The target is a VOC family protein from Bacillaceae. Its binding site comprises a strand, the helical turn after it, a separate loop and the C-terminal tail.

Target sequence: MKIKKIINRIYVNDLEKAVPFYEGLFQTKATRFNYWSKGLDIAALGDFLLVSGTDEALSKVPDSAICFLVEDIEAYKTWLLDNGAVIRQDITKDFSGYSMIVEQPDGMVVEYVEHSYSY

Starting 90-residue minibinder: MSPEEIIEKIKEAIQEGKLPYITAEEFEILFENISGVPDAPILITISTKNGDVIMIVEIDDIKGSPDKDKALEELAQKIEEIKKAGDNNQ

Structure prediction before any mutation:
Amino acid sequence: MKIKKIINRIYVNDLEKAVPFYEGLFQTKATRFNYWSKGLDIAALGDFLLVSGTDEALSKVPDSAICFLVEDIEAYKTWLLDNGAVIRQDITKDFSGYSMIVEQPDGMVVEYVEHSYSY
Amino acid sequence: MSPEEIIEKIKEAIQEGKLPYITAEEFEILFENISGVPDAPILITISTKNGDVIMIVEIDDIKGSPDKDKALEELAQKIEEIKKAGDNNQ
Repeated sequence: MKIKKIINRIYVNDLEKAVPFYEGLFQTKATRFNYWSKGLDIAALGDFLLVSGTDEALSKVPDSAICFLVEDIEAYKTWLLDNGAVIRQDITKDFSGYSMIVEQPDGMVVEYVEHSYSY
Repeated sequence: MSPEEIIEKIKEAIQEGKLPYITAEEFEILFENISGVPDAPILITISTKNGDVIMIVEIDDIKGSPDKDKALEELAQKIEEIKKAGDNNQ
């Protein structure tokens, strides 16, 4: 049981302005996504996700900036509860897999994500 | 490519446990046949001068819309908006 990847979300007002800045900063090209039904525009830059949308769309996303990609979200839930974490939002399913929102014992809020597909 | 051929391409990807990838042009061909498209999420490639954008569409959201024609029109408008932004940025 191990963390596969740590992803940091950066919420921005204007993705078209932000992408060139971060591409220059990280010396890499973004991969661009639009989640049509969620009203979200996303630019993936290594371990960072730049996220933009309307205030309504953004009100529905997790308030955590950090996401841990895992292979077995249920095993992590068990371990986290046994080790003093608090589940803020229990495991939910969407098209990409499963997620939960956890408050660590130190107060850090993290989203845990298990993808149900490989890419 | 016919709507039936595109739908079979989508079904084959789903059977292999993969997310279906199609082009924006292929997806627009499906508009009059949207009821025949599987309910899986579909990844749509929008080609622009400044690179590709991947649009993720939940077909259920379109089929469940009280006005499918309006939902498809809004989706087509979003595709055009993305293409214009990517074609006009340097």

In the starting model, the binder's third strand paired with target R32, N34 and W36 through backbone hydrogen bonds. Binder side chains met the target's aromatic F33, Y35, W36, F95 and Y117. All structures and binding effects described here were computed, not measured.

## Mutant 1: M55K

For M55K, the model predicted severely impaired binding. Binder M55, in the third strand, had rested against target W36, and the mutant could not be placed reliably. A charged amine probably suited this surface less than methionine's nonpolar chain.

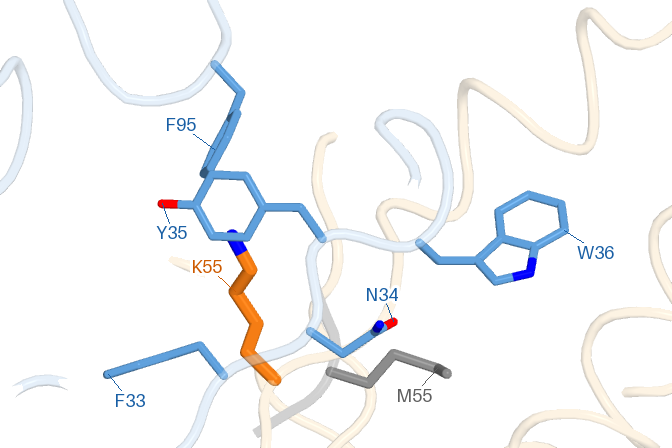
M55K overlaid on the parent pose near target N34 and W36, with the old side chain gray, the new one orange and target residues blue. Throughout, dashed lines are the polar contacts of just the one model drawn; the text follows the consensus of the predictions, so the two can differ.

## Mutant 2: L75M

With L75M, predicted affinity declined from that of the parent sequence. Both side chains reached target W36 from the fourth helix. Contacts appeared elsewhere, but binder I54 lost its backbone bond to target R32 and its contact with F33. Branched leucine may have held the pairing in place better.

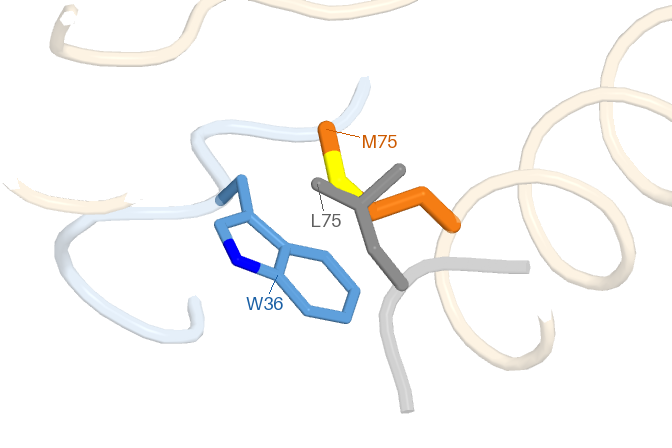
L75M beside target W36.

## Mutant 3: I54L

Swapping in I54L gave a weaker predicted binder. This third-strand residue kept its backbone bonds to target R32 and N34 and still touched F33, so the contacts did not explain the decline. Isoleucine's greater preference for strands may have mattered.

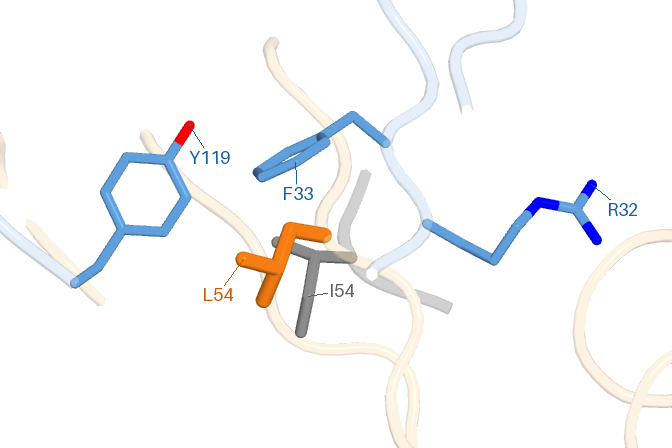
I54L with target R32, F33 and Y119.

## Mutant 4: D52V and I56P

Bearing D52V and I56P, the binder was expected to bind less strongly, and no dependable complex emerged. Binder D52 had only grazed target R32, whereas I56 had bonded to the backbone of N34 and W36. Proline lacks the amide hydrogen used in strand pairing, making it the likelier cause, though neither mutation was tested alone.

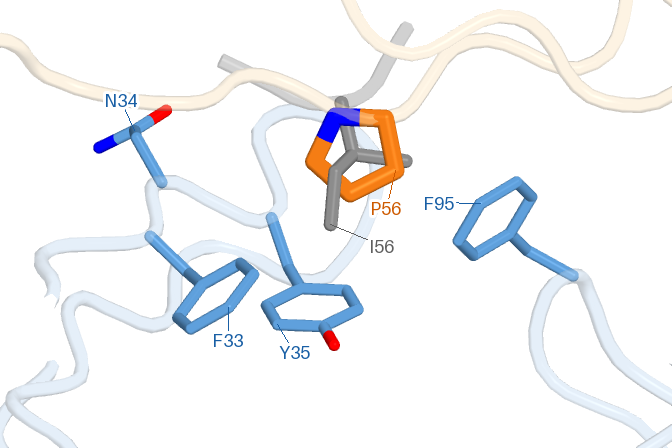
I56P with target F33, N34, Y35 and F95.

## Mutant 5: A40V and N88Q

Engineered in together, A40V and N88Q tightened predicted binding, and this mutant became the parent sequence. Neither loop position contacted the target consistently before or after. Binder E58, however, now lay against target Y35 and hydrogen-bonded to it, suggesting an indirect benefit that could not be assigned to either mutation.

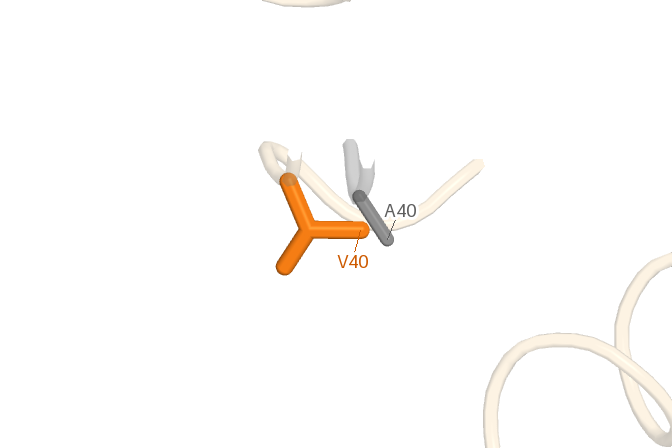
A40V, with no target residue near enough to draw.

## Mutant 6: I56W and K78E

For I56W with K78E, the model indicated greatly impaired binding. Binder W56 kept the backbone pairing but lost isoleucine's contact with target F33, and binder E58 left target Y35. In the fourth helix, E78 still touched target W36 but brought negative charge near target D41. Excess bulk, repulsion or both could have been responsible.

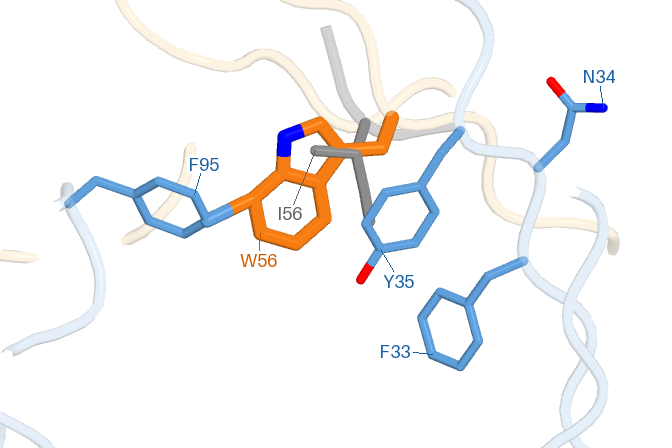
I56W with target F33, N34, Y35 and F95.

## Mutant 7: E58M

With E58M, computed affinity fell far below that of the parent sequence, and the binder's position became uncertain. The third-strand glutamate had both lain against target Y35 and hydrogen-bonded to it. Methionine offers similar length but no carboxylate, so the polar interaction probably mattered.

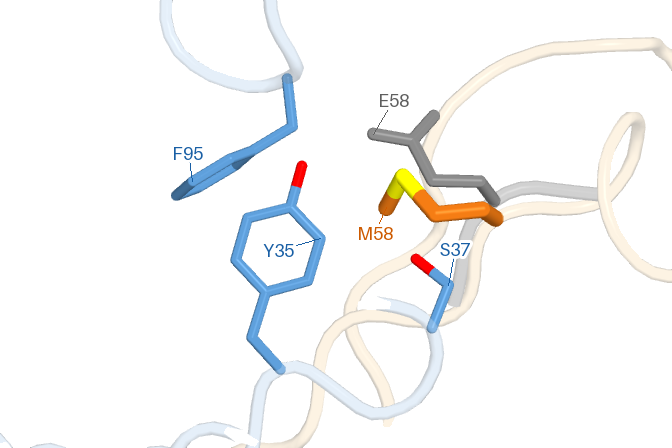
E58M overlaid on the parent pose near target Y35, S37 and F95.

## Mutant 8: I56T

Swapping in I56T left a much weaker predicted binder. Threonine preserved the backbone bonds and the contacts with target Y35 and F95, but missed F33. Binder E58 also lost its hold on target Y35. Although branched like isoleucine, threonine was probably too small and polar for this aromatic cluster.

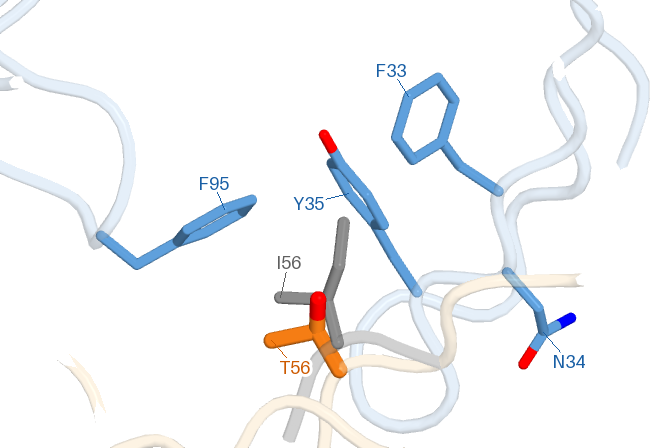
I56T with target F33, N34, Y35 and F95.

## Mutant 9: L19S and I54P

Carrying L19S and I54P, the binder was predicted to bind far less strongly and had no trustworthy placement. Serine removed the nonpolar loop side chain that had met target Y117 and Y119. Proline presumably disrupted pairing with target R32 and N34. Either could have sufficed.

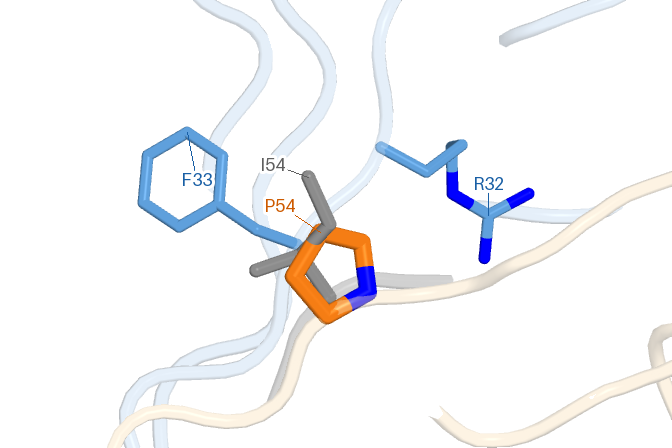
I54P with target R32 and F33.

## Mutant 10: I62F and L75V

Introduced together, I62F and L75V greatly loosened modelled binding, leaving the complex poorly defined. Both original residues had leaned on target W36, from the third and fourth helices. Enlarging one and shortening the other may have spoiled the fit around the indole ring, even though both stayed hydrophobic.

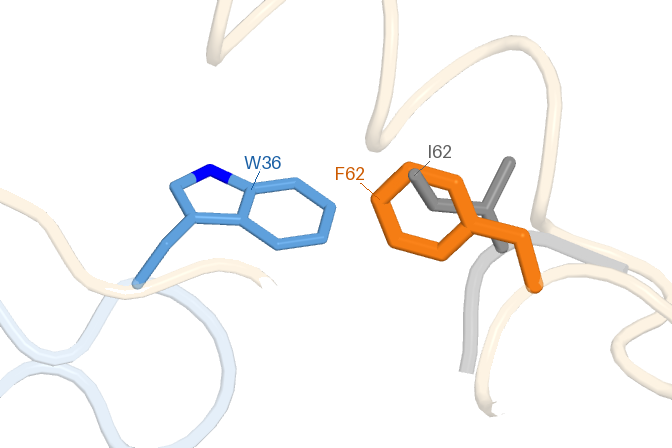
I62F overlaid on the parent pose beside target W36.

## Mutant 11: G17A

For G17A, the prediction was sharply impaired binding, with no reliable arrangement of the two chains. The binder's loop glycine had only brushed target Y117 and S118. It may have allowed a backbone shape or close approach that even a methyl group hindered.

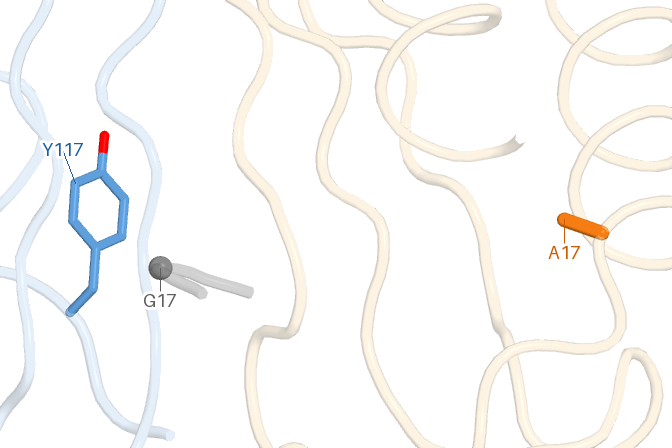
G17A overlaid on the parent pose near target Y117.

## Mutant 12: G17Y

With G17Y, expected affinity dropped steeply from that of the parent sequence. Again the model could not settle on a placement. That both a small and a large side chain fared poorly suggested a need for glycine itself beside the target's tail.

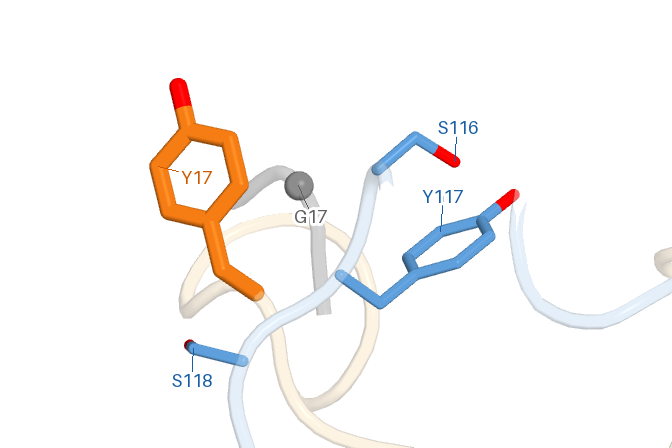
G17Y with target S116, Y117 and S118.

## Mutant 13: K18T and I54A

Swapping in K18T and I54A produced a far weaker predicted binder. Loop residue 18 lost its faint contact with target Y117 and S118. Binder A54 retained the backbone bonds and touched target F33, but binder V53 slipped off F33 and E58 no longer lay against Y35. A new salt bridge from binder K78 to target D41 did not compensate. Alanine may have supported the strand poorly, though its effect was not isolated.

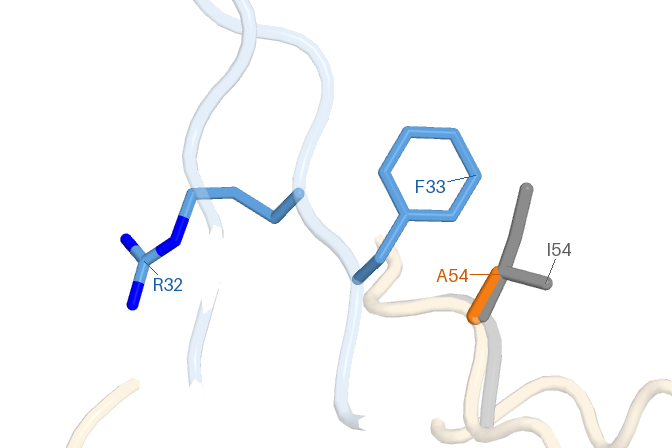
I54A with target R32 and F33.

## Mutant 14: A71G

Bearing A71G, the binder had essentially unchanged predicted strength, and the mutation was not kept. This fourth-helix position skimmed target W36 with either residue, so the methyl group apparently contributed little.

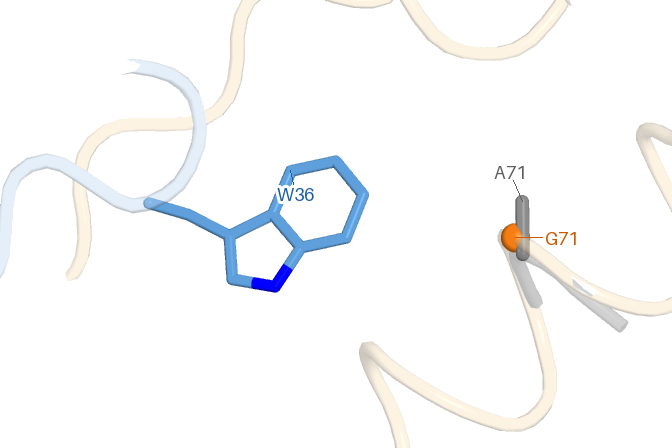
A71G near target W36.

## Mutant 15: D52P

Engineered into the parent sequence, D52P tightened predicted binding and was carried forward. Like aspartate, proline made only marginal contact with target R32. Elsewhere, binder L19 gained a backbone bond to target S118 and binder E58 reached F95, while V53 left F33. Lying just before the paired segment, proline may have stiffened the strand without removing a bond to the target.

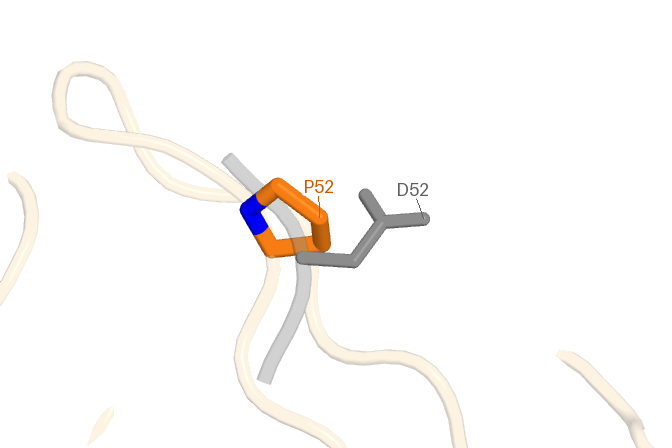
D52P, with no target residue near enough to draw.

## Mutant 16: V40A and I56L

For V40A with I56L, the model predicted heavily impaired binding. Reverting position 40 removed a slight contact with target Y117. Binder L56 kept the backbone pairing but missed target F33, as tryptophan and threonine had. Binder G17 and L19 lost their backbone bonds to target S118, and new contacts with W36 and D41 did not offset the losses. The two mutations' shares remained unresolved.

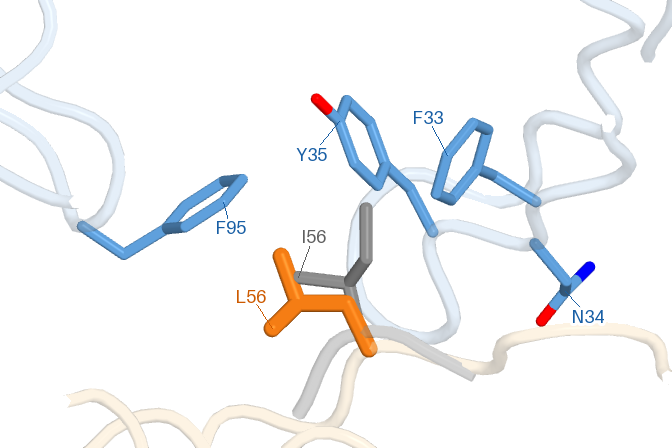
I56L with target F33, N34, Y35 and F95.

## What the target wants

The best design was mutant 15, which carried A40V, D52P and N88Q and was predicted to bind far better than the starting design, with a confidently modelled interface.

Final sequence: MSPEEIIEKIKEAIQEGKLPYITAEEFEILFENISGVPDVPILITISTKNGPVIMIVEIDDIKGSPDKDKALEELAQKIEEIKKAGDQNQ

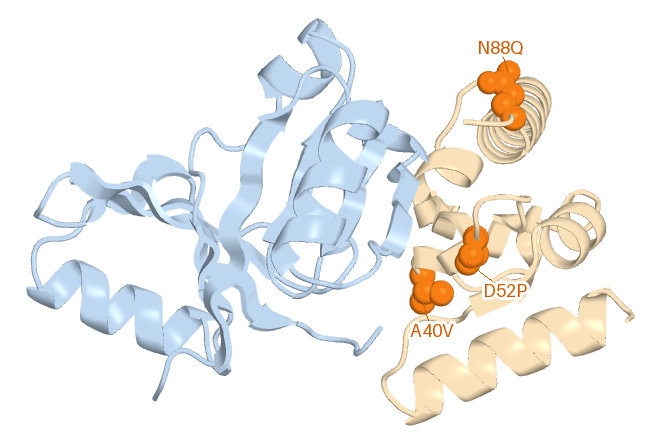
The final complex, with the target pale blue, the binder pale orange and side chains that differ from the start as orange spheres.

The predictions favored a binder strand paired with target R32, N34 and W36, with isoleucine at binder positions 54 and 56. Of the residues tried at 56, only isoleucine was seen to contact target F33, Y35 and F95 together. Target W36 favored a closely fitted nonpolar surround, supplied by binder M55, V57, I62 and L75 alongside K78. Target Y35 favored a hydrogen-bonding partner in binder E58, and binder D61 bonded to target S37. At the target's tail, the preferred loop had glycine at 17 and leucine at 19, both bonded to the S118 backbone, with the leucine against Y117 and Y119.

The models argued against proline at binder 54 or 56, lysine at 55, side chains at 17, reshaping the residues around target W36 and, less certainly, negative charge near target D41. The predicted gains came from leaving the core side chains intact and changing positions with little direct target contact.